Engineer: The target is an SH3-like domain-containing protein from Rhodospirillaceae: MPRHRSLAGTSFSLIAALLLLAPQTQAQEQVQAQENGAEAASEAPRESGVSTGLPLPRFASLRSDKVNLRRGPGVRYPVDWVYLKRDLPVEVIGEFDTWRKIRDPEGTEGWVHQSMLSGRRTLIVTGGEPVDLTAEADPDSPPRAHVEPGVLGHLLTCQANARTCRAEINDLTGFLPRDRLWGIHRGEQVD

The starting nanobody, numbered sequentially along its chain, is: EVQLVESGGGLVQPGGSLRLSCAASGFSISFFIMSWVRQAPGKGLEWIGRILSDGGTSYNPSLKSLVTISRDNSKNTLYLQMNSLRAEDTATYYCAKERLFLVPPNNGIGADYWGQGTTVTVSS

In silico complex, binder last:
């Protein structure tokens, strides 16, 4: 029985910590997908996605409450995991044909079909304690709700240097502390 | 740090009922998929069931009518209710933290952290 003490993956203390932990241990799934001719330059995903021209990495969200996560870019590759949560924020870190390599909040990586992704921005509240969804951008303004870590919401807008982002949790609009969110890059402007 | 502590095991008569508890600390069980697994003496691990972050449950079909998984998010505690116990249900019972919103494709065991277990003995 594994005892586990891989404590790095159990708590979402910081969004940056999750991003740092995710990328390094991904298997060579994209290498496995390489066909000789079409994939002669089967190299790591580039800054801009070769299929879409959109930035990499970029946040997206799951379009379905059942999404297969495959070892490589194609239905021929085994399904390693199944996501069971619609609107889960994920990072697109690679593209190949109609397939997207994604990374989730815990650093798990794999391939999904493009039809399983939406450009709609979502977030997860991180850390070990509840945060306030405040009425105004000032974090000292009155709370509209207390939001538990792990709660999923919609990211509406966020200025590049703002301390809080405008979000919607269960039909309530307000502001959440930026440093308690997974679903937005440091310094990213979201309009 | 992450801890999972199972309790409530012990000796119970055939036909009896038992509720196991799993106290979690270092994370919120409401965020993760949580599961129960057991291991009978000399046998491999057997998945019992899981509870999703939204409260939905799924069970091993062979055990579905005999077990119920529930949780109390305010106490950060997972429960396993077992009924109509038989000698073959004698095992060490573990609660487990699975990955965020991921399950194995065949409803297998997907845990990345386990408690130390609590032993249930069903015997006259």
């Amino acid at each position: 029985m594994p005892r586990h003490r891989s404590l790095a993956g159990t708590s979402f203390s910081l969004i940056a910590a999750l991003l740092l932990l995710a990328p390094q241990t991904q298997a060579q799934e994209q290498v496995q997908a390489q066909e000789n001719g079409a994939e002669a330059a089967s190299e790591a995903p580039r800054e801009s996605g070769v299929s879409t021209g959109l930035p990499l990495p970029r946040f997206a969200s799951l379009r379905s409450d059942k999404v297969n996560l495959r070892r490589g870019p194609g239905v021929r590759y085994p399904v390693d995991w199944v996501y069971l949560k619609r609107d889960l924020p994920v990072e697109v870190i690679g593209e190949f044909d109609t397939w997207r390599k994604i990374r989730d909040p815990e650093g798990t990586e794999g391939w999904v079909h493009q039809s399983m992704l939406s450009g709609r921005r979502t977030l997860i509240v991180t850390g070990g304690e509840p945060v306030d969804l405040t009425a105004e951008a000032d974090p000292d303004s009155p709370p509209r709700a207390h939001v538990e870590p792990g709660v999923l919401g919609h990211l509406l807008t966020c200025q590049a240097n703002a301390r809080t982002c405008r979000a919607e949790i269960n039909d309530l609009t307000g502001f959440l502390p930026r440093d308690r969110l997974w679903g937005i890059h440091r310094g990213e402007q979201v309009d | 740090e992450v801890q999972l502590v199972e309790s409530g095991g012990g000796l119970v008569q055939p036909g009896g009922s038992l509720r196991l508890s799993c106290a979690a600390s270092g994370f919120s069980i409401s965020f993760f998929i949580m599961s129960w697994v057991r291991q009978a003496p000399g046998k491999g691990l057997e998945w019992i069931g899981r509870i999703l972050s939204d409260g939905g449950t799924s069970y091993n079909p062979s055990l579905k009518s005999l077990v119920t998984i529930s949780r109390d998010n305010s106490k950060n505690t997972l429960y396993l209710q077992m009924n109509s116990l038989r000698a073959e249900d004698t095992a060490t019972y573990y609660c487990a933290k699975e990955r965020l919103f991921l399950v194995p494709p065949n409803n297998g065991i997907g845990a990345d952290y386990w408690g130390q277990g609590t032993t249930v003995t069903v015997s006259s």

Analyst: All structures and outcomes here are computed predictions, not assay measurements.

Engineer: What do the binder mutations arginine 99 to proline and aspartate 112 to threonine, both in CDR3, do to the complex's strength?

Analyst: Arg99 rests on target Trp81 and hydrogen-bonds to target Thr108, while Asp112 sits near the target's like-charged Glu106. The pair weakens the predicted complex and is dropped. No reliable pose emerges, but losing arginine's contacts may outweigh any relief from repulsion.

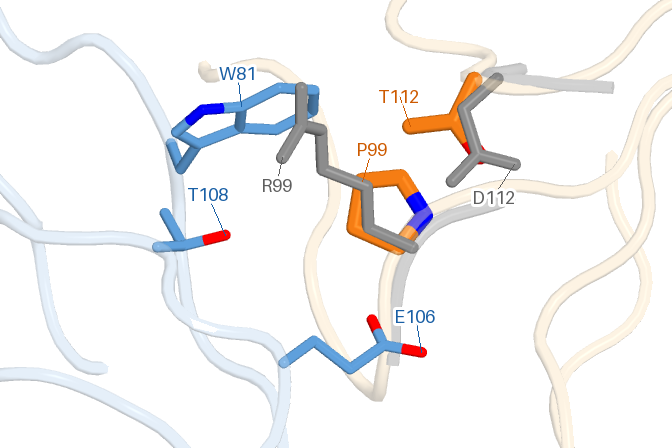
Arginine 99 to proline and aspartate 112 to threonine, with old side chains gray, new ones orange, and target Trp81, Glu106 and Thr108 blue. Here and below, any dashes link polar atoms that lie close in one sampled model; the discussion ignores those that don't recur across predictions.

Engineer: What is the net effect of arginine 99 to lysine with proline 105 to valine?

Analyst: Arg99 has those same contacts, and binder Pro105 lies against target Val79 and Asp80. No net effect is predicted, so neither is kept. Lys99 retains target Trp81 but loses the hydrogen bond, while Val105 adds Trp81 packing and a backbone bond to Asp80. These changes may cancel.

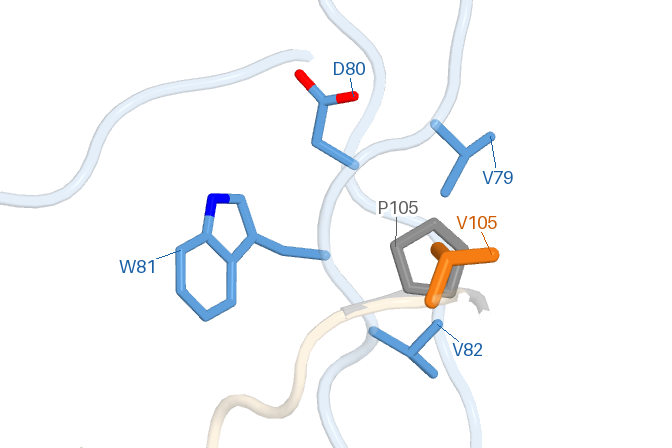
Proline 105 to valine, with target Val79, Asp80 and Trp81.

Engineer: Do lysine 97 to aspartate and phenylalanine 101 to threonine reduce affinity?

Analyst: In CDR3, Lys97 forms a salt bridge with target Glu106. Phe101 touches target Lys85 and Leu88 and pairs backbones with Leu84. Yes, predicted affinity falls sharply. The pose is uncertain, but charge reversal and lost aromatic packing could both contribute.

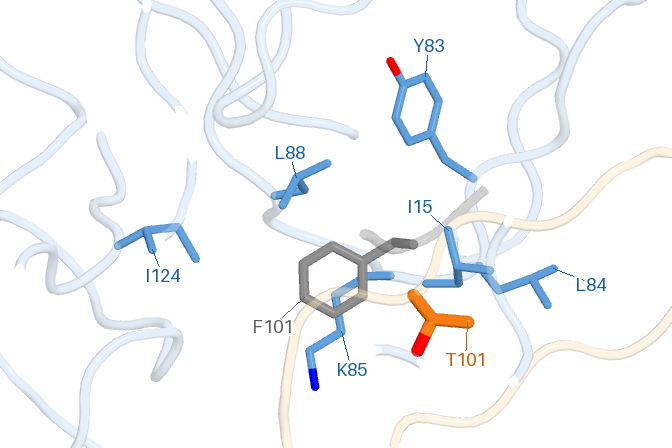
Phenylalanine 101 to threonine, with target Leu84, Lys85 and Leu88.

Engineer: Is glycine 110 to asparagine with tyrosine 113 to threonine a gain or a loss?

Analyst: Late in CDR3, Gly110 grazes target Trp81 and Tyr113 leans on target His4. Seemingly a loss in predicted binding. Without a dependable pose, removal of the tyrosine ring is only a possible cause.

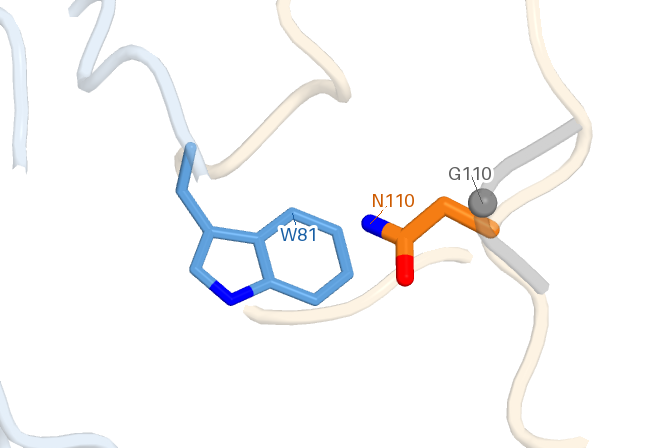
Glycine 110 to asparagine, with target Trp81.

Engineer: With leucine 102 to glycine and tyrosine 113 to phenylalanine, would binding get stronger?

Analyst: Leu102 nestles among target Trp81, Tyr83 and Thr108, and Tyr113 meets target His4. No, it is predicted to weaken instead. The new contacts are unclear, though glycine probably leaves that largely aromatic patch unfilled.

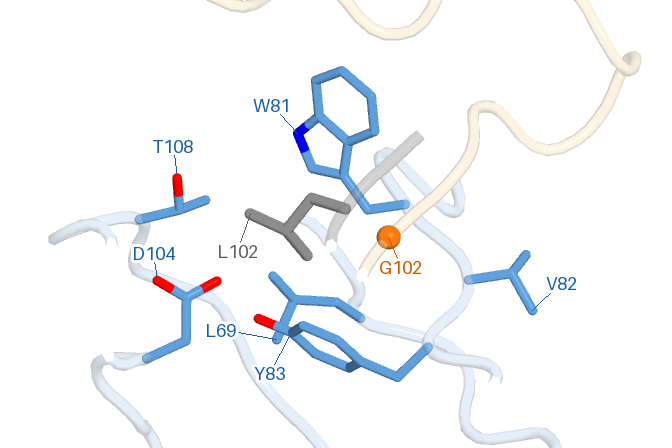
Leucine 102 to glycine, with target Trp81, Tyr83 and Thr108.

Engineer: What do serine 53 to aspartate and tyrosine 113 to tryptophan do to the complex?

Analyst: Ser53, in CDR2, has no lasting contact, and Tyr113 touches target His4. They strengthen the modelled complex, making this the best design so far. Asp53 forms a salt bridge with target Lys85, and Trp113 covers target Pro2 and Arg3; either could help. As the binder shifts, its Ile33 reaches target Leu84, its Phe31 leaves target Gly150, and its Lys97 loses the salt bridge.

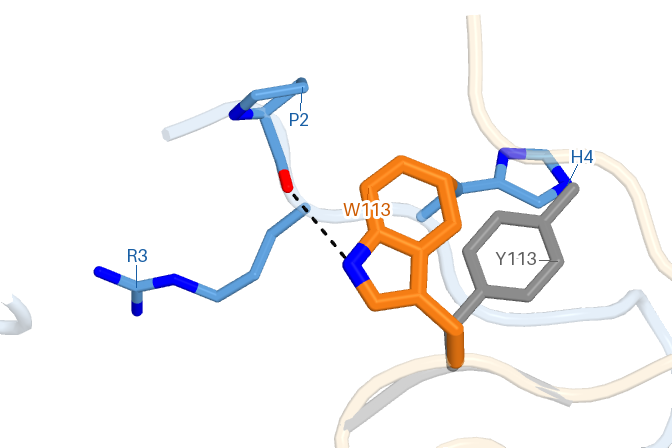
Tyrosine 113 to tryptophan, with the old binder overlaid on the new pose beside target Pro2, Arg3 and His4.

Engineer: Building on that, what is the net effect of leucine 102 to aspartate with glycine 110 to glutamate?

Analyst: Leu102 still contacts target Trp81, Tyr83 and Thr108, and Gly110 skims Trp81. A large net loss is predicted. No trustworthy pose results, but burying a carboxylate among those rings would probably be costly.

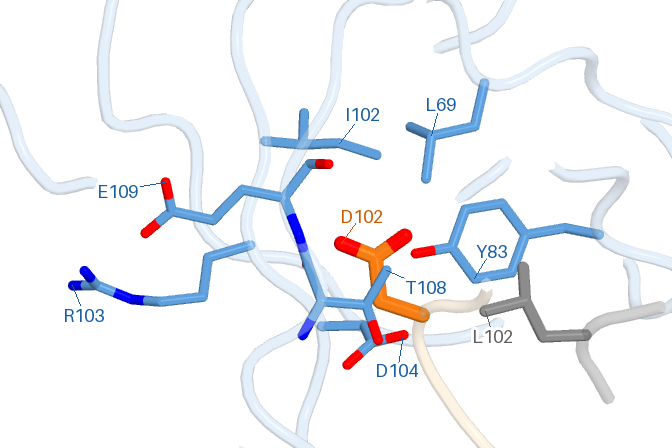
Leucine 102 to aspartate, overlaid on the earlier pose near target Tyr83, Asp104 and Thr108.

Engineer: Does aspartate 53 to alanine reduce affinity?

Analyst: Asp53 pairs with target Lys85. Yes, predicted affinity drops. Ala53 makes no stable contact, and the shifted binder loses its Ile33 contact with target Leu84. This lone mutation suggests that the salt bridge matters.

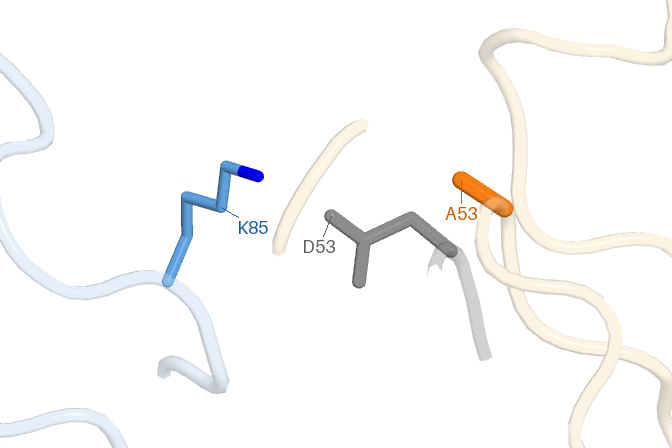
Aspartate 53 to alanine, with target Lys85.

Engineer: Is proline 104 to leucine a gain or a loss?

Analyst: Pro104, in CDR3, lies against target Trp81. Seemingly a loss, by the prediction. The pose is unresolved; proline's rigid ring may hold the loop against the tryptophan.

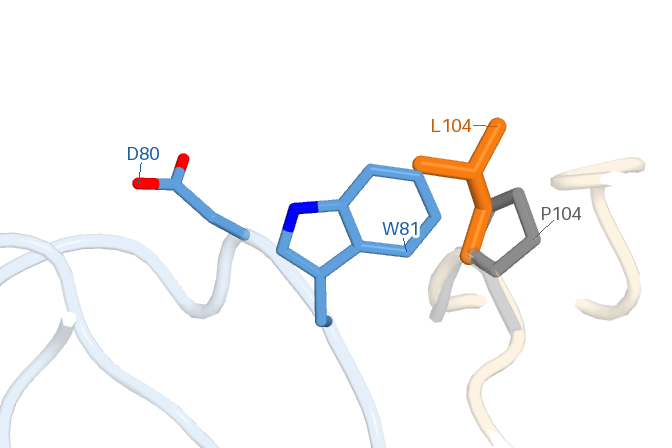
Proline 104 to leucine, with target Asp80 and Trp81.

Engineer: Would phenylalanine 101 to glutamate strengthen binding?

Analyst: Phe101 bonds to target Leu84's backbone and touches target Lys85 and Leu88. No, binding is expected to weaken, with no clear pose. Despite the nearby lysine, this spot seems to prefer nonpolar bulk to negative charge.

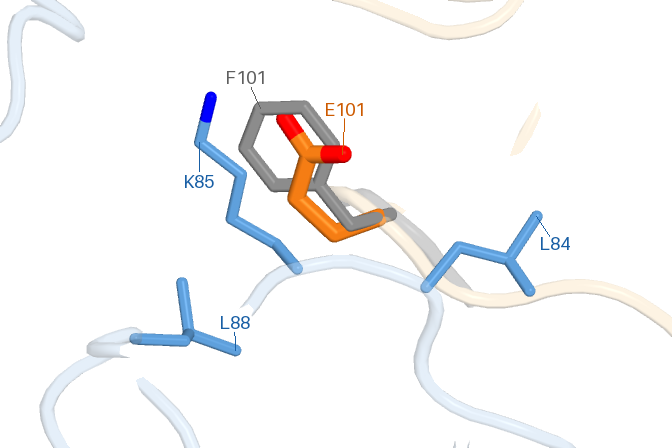
Phenylalanine 101 to glutamate, with target Leu84, Lys85 and Leu88.

Engineer: What do isoleucine 29 to phenylalanine and serine 30 to arginine do to the complex?

Analyst: Neither original CDR1 residue steadily touches the target. The pair greatly strengthens the predicted complex and is carried forward. Arg30 forms a salt bridge with target Glu148, and a shift brings binder Phe31 onto target Pro149 and Gly150. Phe29 has no lasting contact but might reshape the loop, so neither mutation gets sole credit.

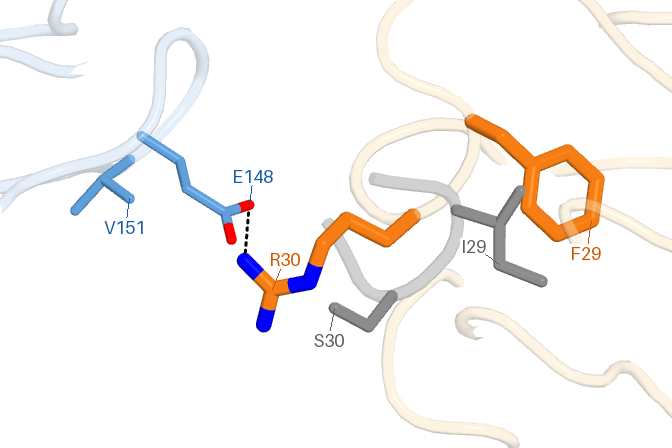
Serine 30 to arginine and isoleucine 29 to phenylalanine, with target Glu148 and Val151.

Engineer: What is the net effect of lysine 97 to arginine?

Analyst: By this round, Lys97 only brushes target Glu106. A net loss is predicted. Arg97 finds no steady partner, and the binder moves, separating its Phe31 from target Pro149 and its Leu100 from target Pro105. The bulkier charged group may disturb the loops' seating.

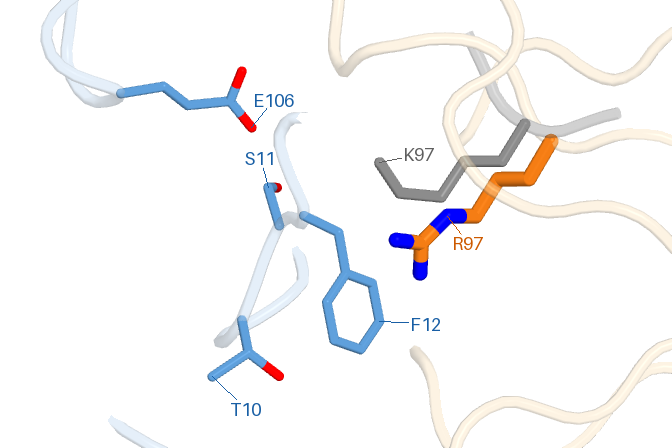
Lysine 97 to arginine, with target Thr10, Ser11, Phe12 and Glu106.

Engineer: Does phenylalanine 32 to tyrosine reduce affinity?

Analyst: Phe32, in CDR1, hardly reaches target Glu106. No, it raises predicted affinity and is kept. Tyr32 hydrogen-bonds to that glutamate, so the added hydroxyl likely explains the gain.

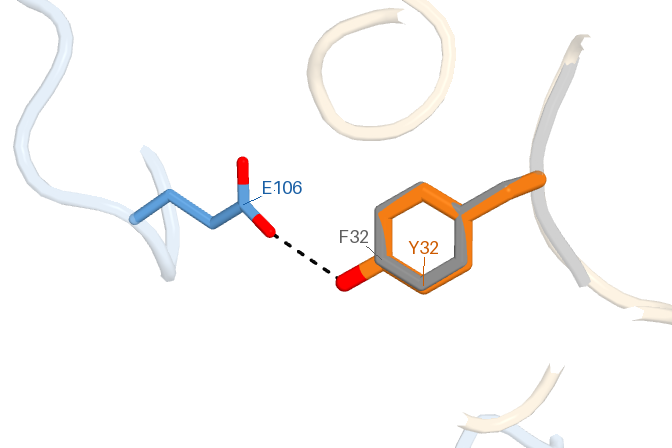
Phenylalanine 32 to tyrosine, with target Glu106.

Engineer: Is glycine 110 to lysine a gain or a loss?

Analyst: Gly110 makes glancing contact with target Trp81. Seemingly neither; the prediction is a wash, so glycine stays. Lys110 lies along Trp81 and hydrogen-bonds to target Asp80's backbone. The contacts don't explain why this brings no benefit.

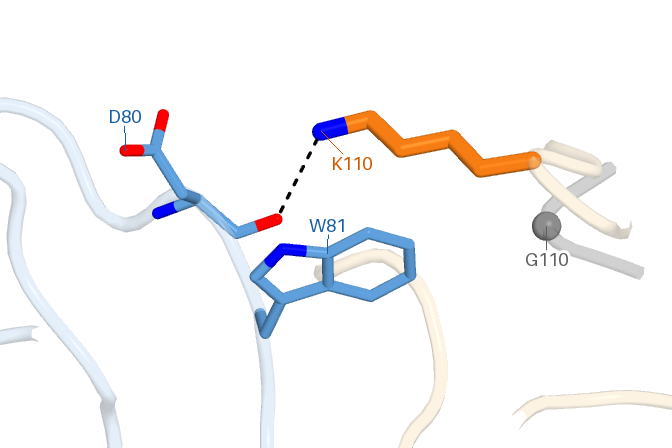
Glycine 110 to lysine, with target Asp80 and Trp81.

Engineer: With serine 28 to threonine and arginine 99 to proline, would binding get stronger?

Analyst: Ser28, in CDR1, hydrogen-bonds to target Pro149's backbone, and Arg99 rests on target Trp81. No, modelled binding weakens. In a shifted pose, Pro99 retains Trp81 and binder Phe101 gains target Leu152, but Thr28 merely grazes Pro149. The lost bond or proline's backbone constraint could be responsible.

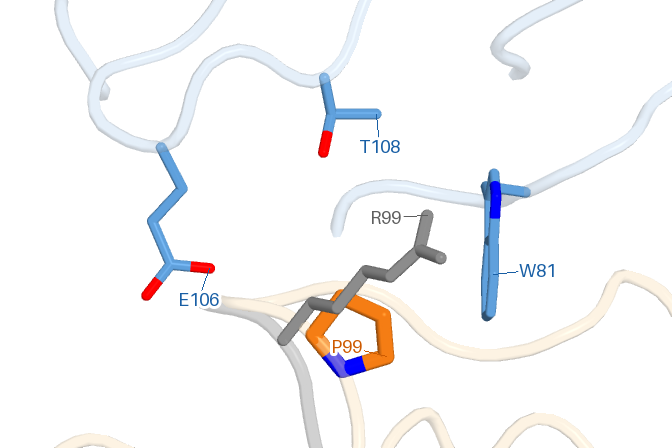
Arginine 99 to proline, with target Trp81, Glu106 and Thr108.

Engineer: What do arginine 30 to tyrosine and leucine 102 to phenylalanine do to the complex?

Analyst: Entering this round, Arg30 only skims target Glu148, while Leu102 sits among target Trp81, Tyr83 and Thr108. The predicted complex weakens greatly. Tyr30 has no stable partner. Phe102 keeps leucine's neighbors, but the binder shifts, and despite some new packing, its Tyr32 and Leu100 lose their hydrogen bonds to target Glu106. Crowding by Phe102 or the loss of Arg30's charge may contribute.

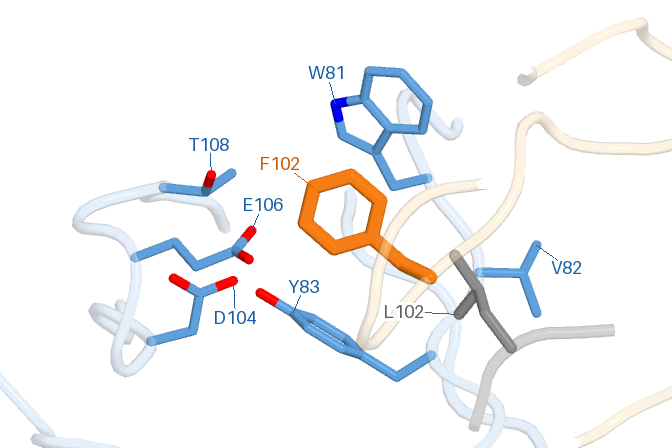
Leucine 102 to phenylalanine, with target Trp81, Tyr83, Glu106 and Thr108.

Engineer: What is the net effect of valine 103 to tryptophan with proline 105 to leucine?

Analyst: Val103 pairs backbones with target Val82 and touches target Leu84, while binder Pro105 meets target Val79 and Asp80. A net loss is predicted. Trp103 keeps valine's contacts, and Leu105 trades Asp80 packing for a backbone bond, so the contacts offer no clear explanation.

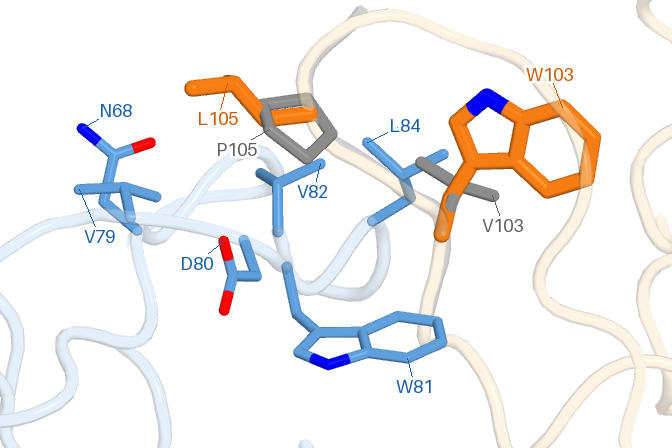
Valine 103 to tryptophan and proline 105 to leucine, with the old binder overlaid on the new pose beside target Val79, Asp80, Val82 and Leu84.

Engineer: Which design is best overall?

Analyst: The one carrying Phe29, Arg30, Tyr32, Asp53 and Trp113, predicted to bind far better than the start, with a confidently modelled interface: EVQLVESGGGLVQPGGSLRLSCAASGFSFRFYIMSWVRQAPGKGLEWIGRILDDGGTSYNPSLKSLVTISRDNSKNTLYLQMNSLRAEDTATYYCAKERLFLVPPNNGIGADWWGQGTTVTVSS

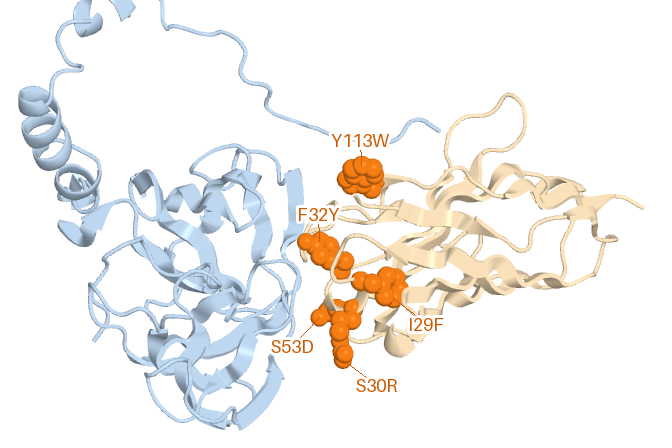
The whole final complex, with the target pale blue, the binder pale orange, and side chains that differ from the start as orange spheres.

Engineer: What does this target want from a binder?

Analyst: The predictions favor a nonpolar CDR3 core. Binder Phe101 and Val103 pair backbones with target Leu84 and Val82, binder Leu102 fits among target Trp81, Tyr83 and Thr108, and binder Arg99 and Pro104 also lean on Trp81.

Around that core, they favor an acid at binder position 53 for target Lys85, and hydrogen bonds to target Glu106 from the binder's Tyr32 hydroxyl and Leu100 backbone. Binder Ser28 and Phe31 hold the target's Pro149 to Val151 stretch. Phe29 with Arg30 is favored as a pair, and Trp113 lies on the target's N-terminal arginines, though its own contribution is not isolated.

They disfavor alanine at binder position 53, arginine at 97, glutamate at 101 and leucine at 104. Variants with proline at 99, threonine at 101, or glycine, aspartate or phenylalanine at 102 also fare worse, although each carries a second mutation.